Mutating a Helical Minibinder Against a Rickettsiaceae Endonuclease

The target was an endonuclease from Rickettsiaceae, or possibly one domain of it. Its binding site combined helical surface with loop residues, including the hydrophobic end of the chain.

Target sequence: MTFFVSCKFMKQPIVYIVTNKKNGILYTGVTSNLIKRVYQHKNDIIRGFSKKYNCKILVFYEIHETMNSVINREKQIKAGSRDKKIKLIEQTNINWDDLYNEIIL

Starting sequence of the 66-residue binder: QEEEQIEREIQELMRRAKRNEDLAEVIAEARKLQKILKDSDDEDDKWLYNLLKEIIKKLEKKLKKQ

Backbone model:
Amino acid sequence: MTFFVSCKFMKQPIVYIVTNKKNGILYTGVTSNLIKRVYQHKNDIIRGFSKKYNCKILVFYEIHETMNSVINREKQIKAGSRDKKIKLIEQTNINWDDLYNEIIL
Amino acid sequence: QEEEQIEREIQELMRRAKRNEDLAEVIAEARKLQKILKDSDDEDDKWLYNLLKEIIKKLEKKLKKQ
Repeated sequence: MTFFVSCKFMKQPIVYIVTNKKNGILYTGVTSNLIKRVYQHKNDIIRGFSKKYNCKILVFYEIHETMNSVINREKQIKAGSRDKKIKLIEQTNINWDDLYNEIIL
Repeated sequence: QEEEQIEREIQELMRRAKRNEDLAEVIAEARKLQKILKDSDDEDDKWLYNLLKEIIKKLEKKLKKQ
């Protein structure tokens, strides 16, 4: 059972937010492998908006059971104001700590 | 595929590390996996190599505090 749980952790629908600094530019994305996706952001492998503004700090993530659920959540978050995104981040991560260290170990 | 097998092995090492189980052995196994991945040009292998590097660094620090 322990091996199965570990595999599930790396293969889960997740909506996340990366930023370039506290109160900085916010990028919202969806992935099935959060560790790999954040690694890709940190190493400039993801092209586009997040690369342009150096969004490499993982400040928020939310695990979902299905891709449909997480896609709907991503749309809801993207449609919200910047202030709503900041409140969402600060509910669980008031200091905007990089959560990457927590998800790798 | 081999990448998926190595990913599963890394997940197992991470699980053992979170339980504080035989950290010196976990580090040795992680370094062994790094050697398998060292010379690959595959982007998926490079990200796994770097993940193992970060894991080893954190585990060595954790072992030092024990």

At the outset, binder helix 3 supplied most of the interface. Its D44 formed a salt bridge with target K36, W47 lay against target I35, K36 and Y39, and N50 and E54 hydrogen-bonded to target Y39 and Y100, respectively. Binder L51 touched target I35 and I104, while binder K58 and L59 met the target's terminal I104–L105 segment. From helix 1, Q11 reached target C7 and M10, and M14 rested on target I104.

All structures and binding outcomes here were computed, and none was tested by experiment. Each mutant was made from the best design so far, called the working design, and compared with it. Mutations always refer to the binder.

1. The Q11->V + E54->G mutant was predicted to bind less well than the working design and was set aside. Q11 had hydrogen-bonded to the backbone of target C7 and touched M10, while E54 had bonded to and packed against target Y100. Neither replacement can make side-chain hydrogen bonds, and glycine tends to destabilize helices. The mutant could not be placed reliably on the target, so these remained only possible causes.

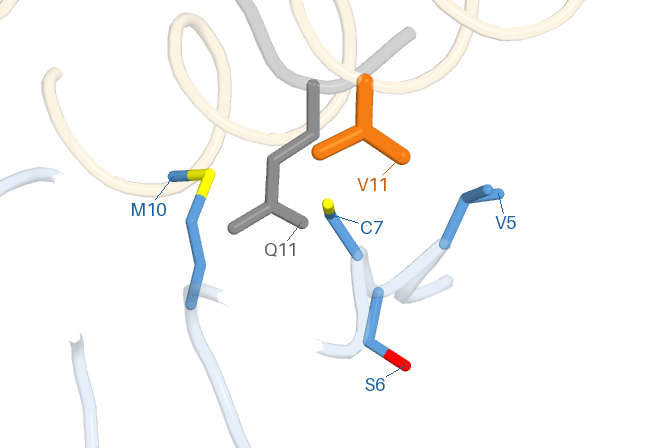
Binder Q11->V beside target V5, S6, C7 and M10, with the old side chain gray, the new one orange and target residues blue. The close-ups each come from a single predicted structure, whose polar contacts are dashed; the description keeps to bonds found in a majority of the models.

2. Carrying K18->R + W47->F + E54->T, the binder formed a stronger predicted interaction and became the working design. K18 had only grazed target L105, whereas R18 hydrogen-bonded to the backbone of target I104. F47 kept the aromatic packing on target I35, K36 and Y39, and T54 exchanged the contacts with target Y100 for packing on I104. Binder L51 lost target I35, and binder K58 lost target I104. The new contacts near the chain end may have outweighed these losses, but no single mutation could be credited.

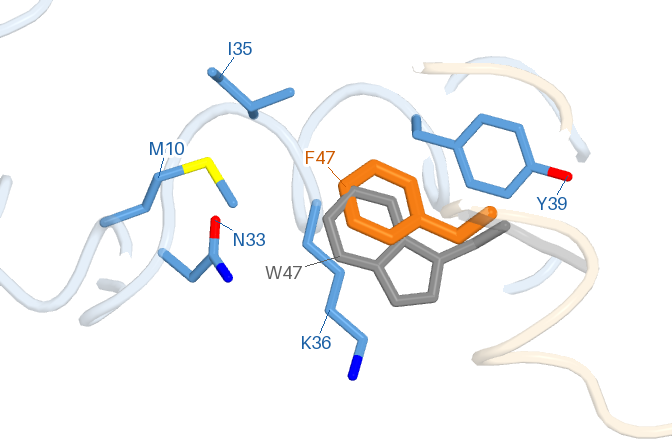
Binder W47->F with target M10, N33, I35, K36 and Y39.

3. For D44->N + I55->N + L59->G, predicted binding stood far below that of the working design, which was retained. D44 had paired with target K36, I55 had brushed target I104 and L105, and L59 had rested on L105. No dependable binding arrangement emerged. Removing a complementary charge along with two hydrophobic side chains plausibly weakened both ends of the helix 3 interface.

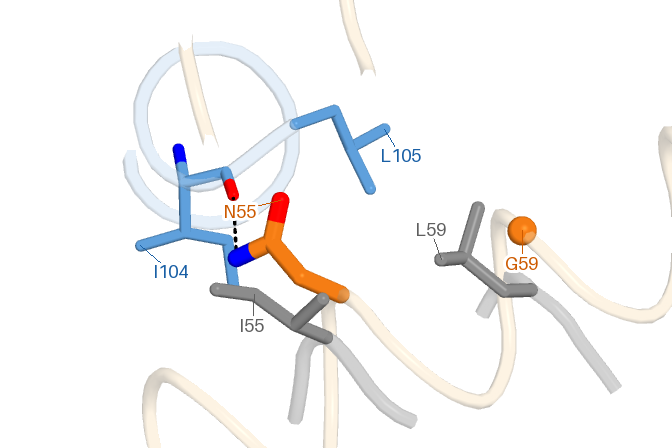
Binder I55->N + L59->G with target I104 and L105.

4. The A17->L + L51->Y mutant underperformed the working design in modeled binding and was dropped. A17 had made slight contact with target L105, and L51 had packed against target I104. Both replacements were larger and may have crowded the interface, although the mutant's position was too uncertain to show this.

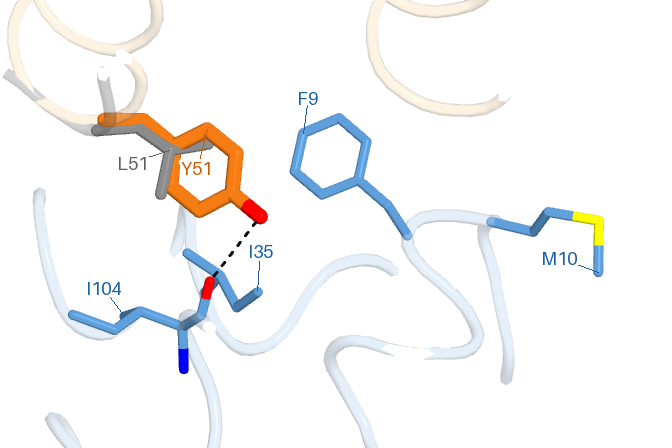
Binder L51->Y with target F9, M10, I35 and I104.

5. With L37->V + K58->L, the binder was expected to hold the target more strongly, and both mutations were carried forward. L58 kept the lysine's contact with target L105 and added one with target N101. Position 37, in helix 2, had no persistent target contact before or after. Leucine probably suited the nonpolar chain end better than lysine did, though an indirect contribution from V37 could not be excluded.

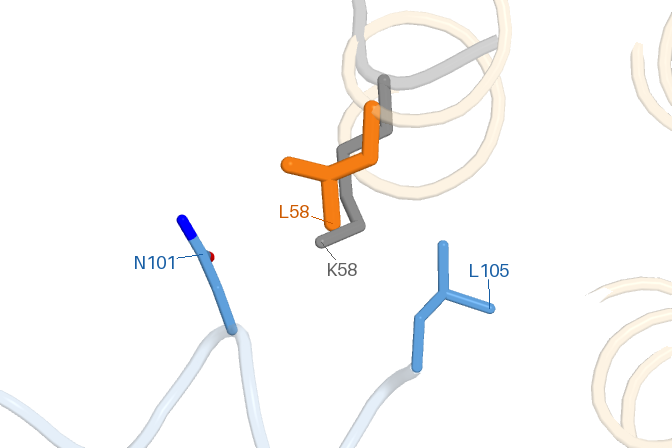
Binder K58->L with target N101 and L105.

6. The set K46->G + N50->R + L59->K ranked far below the working design in predicted binding and was discarded. N50, which by now only packed against target Y39, gave way to a long, charged residue, and K46, at the fringe of the same tyrosine, to a flexible one. Lysine introduced charge where L59 had met target L105. Any of these could explain the lack of a well-defined complex.

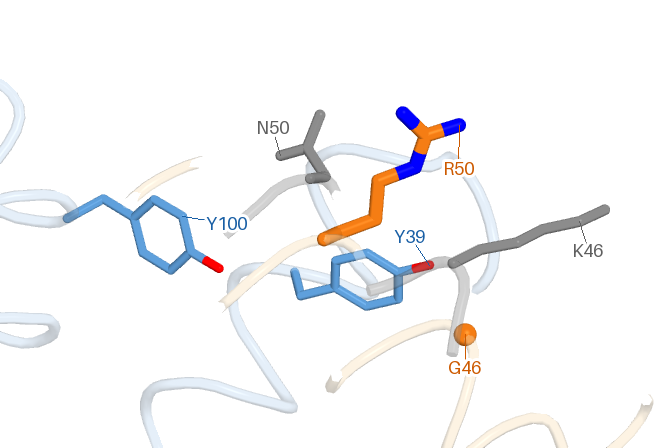
Binder N50->R + K46->G with target Y39 and Y100.

7. The L51->F mutant's computed binding fell far short of the working design's, so leucine stayed. L51 had packed against target I104, and with phenylalanine the binder found no reliable placement. Because this lone mutation preserved hydrophobicity, it suggested that size or shape mattered here, in keeping with the tyrosine of mutant 4.

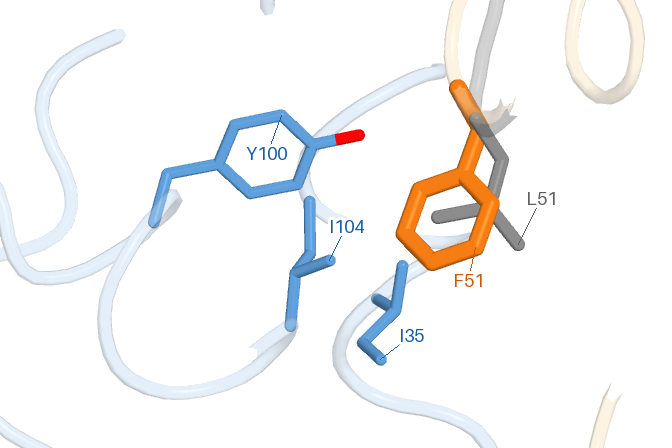
Binder L51->F laid onto the earlier design's pose, with target I35, Y100 and I104.

8. Carrying Q1->D + E7->M + E43->P, the binder made a weaker predicted interaction than the working design and was not kept. M7 gained packing on target F9, P43 lost a marginal contact with target I45, and position 1 stayed out of the interface. The binder also shifted: its M14 moved from target I104 to L105, its I55 settled on I104, and its R18 lost the backbone hydrogen bonds it then made to target I103 and I104. The new packing may not have compensated for those bonds.

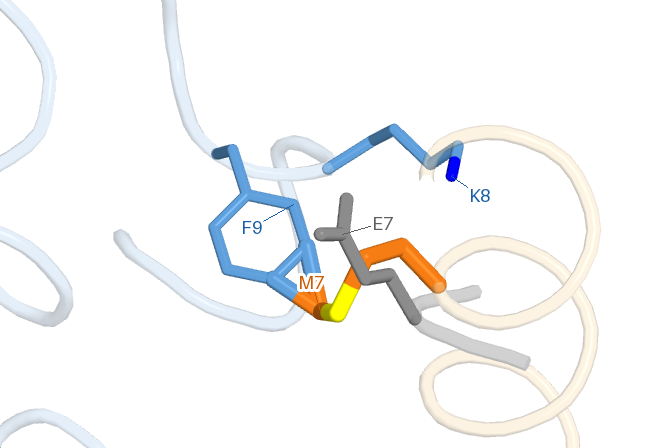
Binder E7->M with target K8 and F9.

9. For E21->I + D22->G + N50->P, modeled binding was far poorer, and the working design was unchanged. Loop residues E21 and D22 had no lasting target contacts, while N50 had lain against target Y39. Proline lacks the backbone amide hydrogen that a helix uses, so distortion of helix 3 was a plausible reason that no clear complex emerged. The loop mutations may also have contributed.

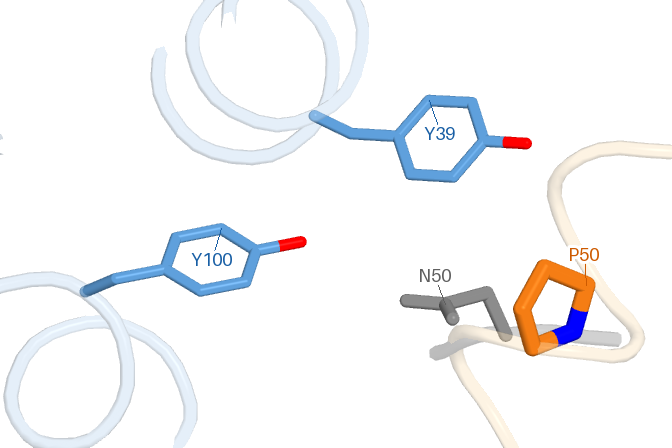
Binder N50->P laid onto the earlier design's pose, with target Y39 and Y100.

10. The L51->M mutant was predicted to underperform the working design by a wide margin and was rejected. Leucine's packing on target I104 gave way to an uncertain binding arrangement, even though methionine is nonpolar and similar in volume. Bulk alone therefore could not explain the results at position 51. A need for leucine's branched shape would fit the methionine, phenylalanine and tyrosine mutants alike.

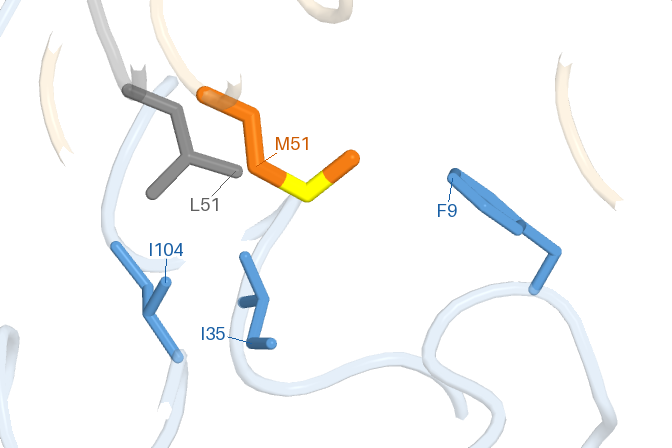
Binder L51->M with target F9, I35 and I104.

11. With M14->V + R18->L + F47->D, the computed interaction was far weaker than that of the working design, which remained in place. M14 had touched target I104, R18 had bonded to the backbone of target I103 and I104 while lying against L105, and F47 had covered target I35, K36 and Y39. The mutant had no trustworthy orientation. Valine's shorter reach, leucine's lack of side-chain hydrogen bonds and aspartate's charge at a packing site were all likely liabilities.

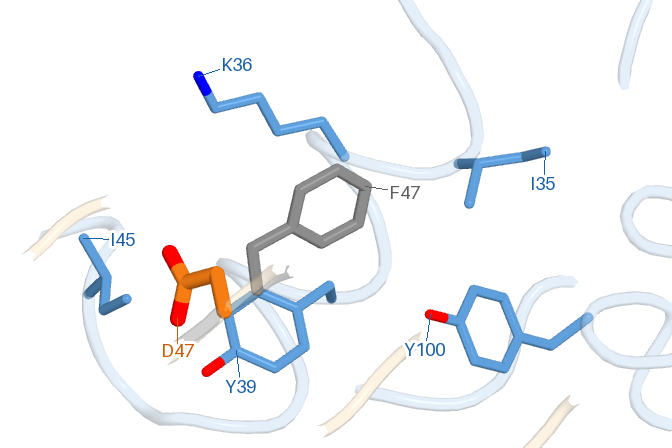
Binder F47->D laid onto the earlier design's pose, with target I35, K36, Y39, I45 and Y100.

12. The single mutation N50->A ranked above the working design in predicted binding and was adopted. Alanine packed against target Y39 as asparagine had, so the contacts did not explain the gain. Alanine favors helices and costs less to remove from water, and either property could have helped. A preference for a small helix-forming residue also fitted the earlier mutants containing arginine or proline here.

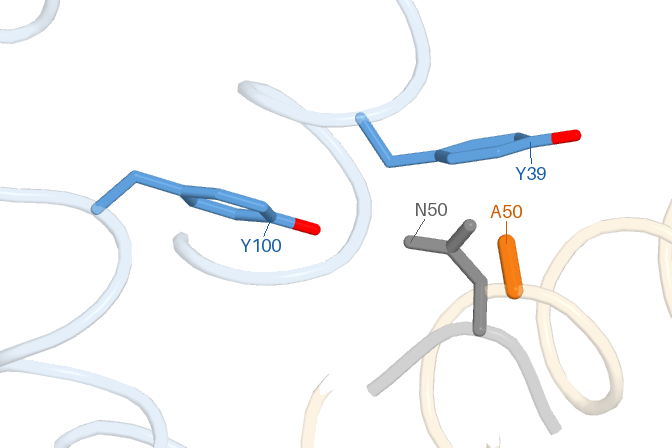
Binder N50->A with target Y39 and Y100.

13. The E3->Q + D44->E + L59->I mutant outperformed the working design in modeled binding and replaced it. E44 preserved the salt bridge to target K36, I59 touched target L105 more lightly than leucine had, and position 3 remained outside the interface. Elsewhere, binder A17 gained packing on target L105, and binder L58 on target I104. A closer fit around the chain end may have been responsible, but the three mutations were not separated.

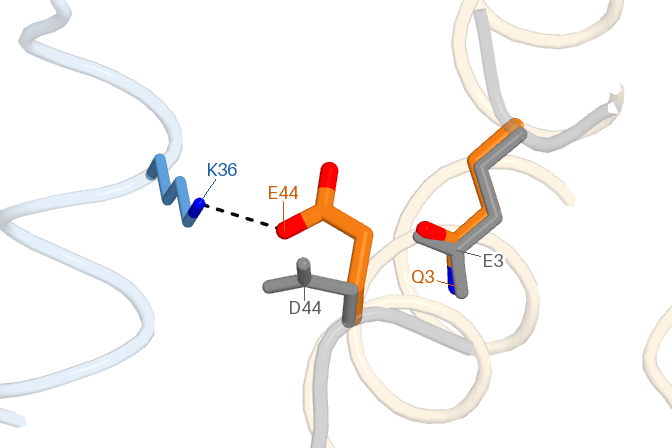
Binder D44->E + E3->Q, with target K36.

14. Carrying E44->W, the binder formed a weaker predicted interaction, so the working design kept glutamate. Tryptophan packed against target K36 but could not form the salt bridge, and the binder shifted. Charge pairing with this lysine appeared to be worth more than nonpolar contact.

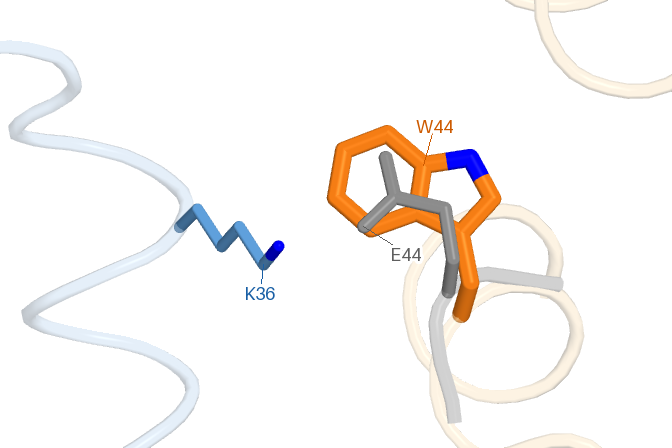
Binder E44->W with target K36.

15. For Q1->D + K35->E, predicted binding roughly matched that of the working design, and the mutations were not taken forward. Neither binder position 1 nor position 35, in helix 2, contacted the target consistently before or after. Added negative charge seemed to matter little at these sites.

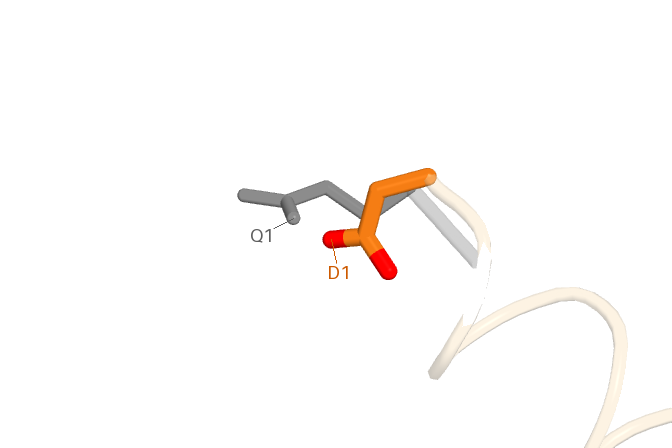
Binder Q1->D, with no target residue close enough to be drawn.

16. The I10->V + E44->K + I55->L mutant was computed to bind less well than the working design and was set aside. K44 only skimmed target K36, replacing a salt bridge with like charges. L55 kept a faint contact with target L105 but not I104, and position 10 stayed off the interface. The binder shifted, its L51 gaining target I35 and its A17 losing target L105. Loss of the salt bridge was a likely cause, as in mutant 14, though it was not isolated here.

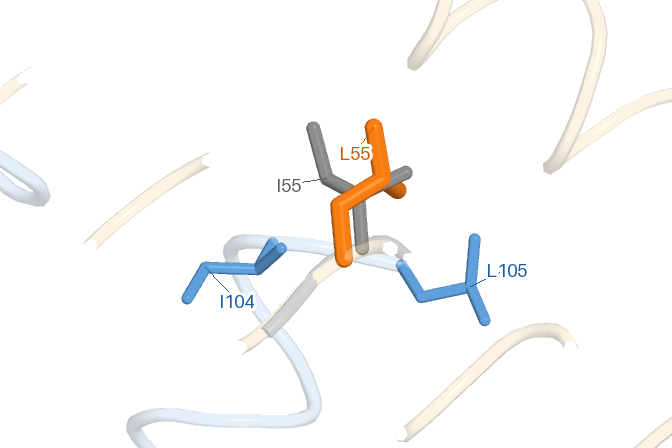
Binder I55->L with target I104 and L105.

The best design overall was mutant 13, which carried E3->Q + K18->R + L37->V + D44->E + W47->F + N50->A + E54->T + K58->L + L59->I. It was predicted to bind far better than the starting design, and its interface was modeled with confidence.

Final sequence: QEQEQIEREIQELMRRARRNEDLAEVIAEARKLQKIVKDSDDEEDKFLYALLKTIIKLIEKKLKKQ

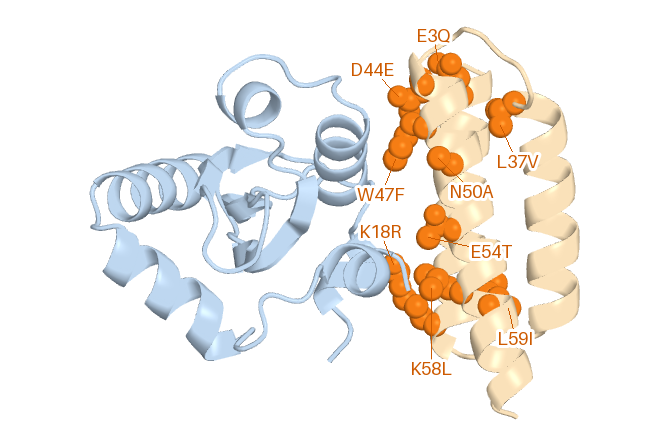
The whole final complex, with the target pale blue, the binder pale orange and side chains that differ from the start as orange spheres.

The predictions favored a binder that engaged two areas of the target. Around target I104 and L105, they favored largely nonpolar packing from binder M14, A17, L51, T54 and L58, with L58 also reaching target N101 and R18 hydrogen-bonding to the I104 backbone. At target I35, K36 and Y39, they favored an aromatic residue at binder position 47, a small alanine at 50 against the tyrosine, and an acidic residue at 44 to pair with the lysine. The evidence was most direct at positions 44, 50 and 51, which were mutated singly.

The predictions disfavored giving up the negative charge at 44 or replacing L51, even with methionine or phenylalanine. Less directly, the combined mutations argued against glycine or proline in helix 3, against losing R18's hold on the target backbone, and against charged or strongly polar residues at binder positions 47, 55 and 59.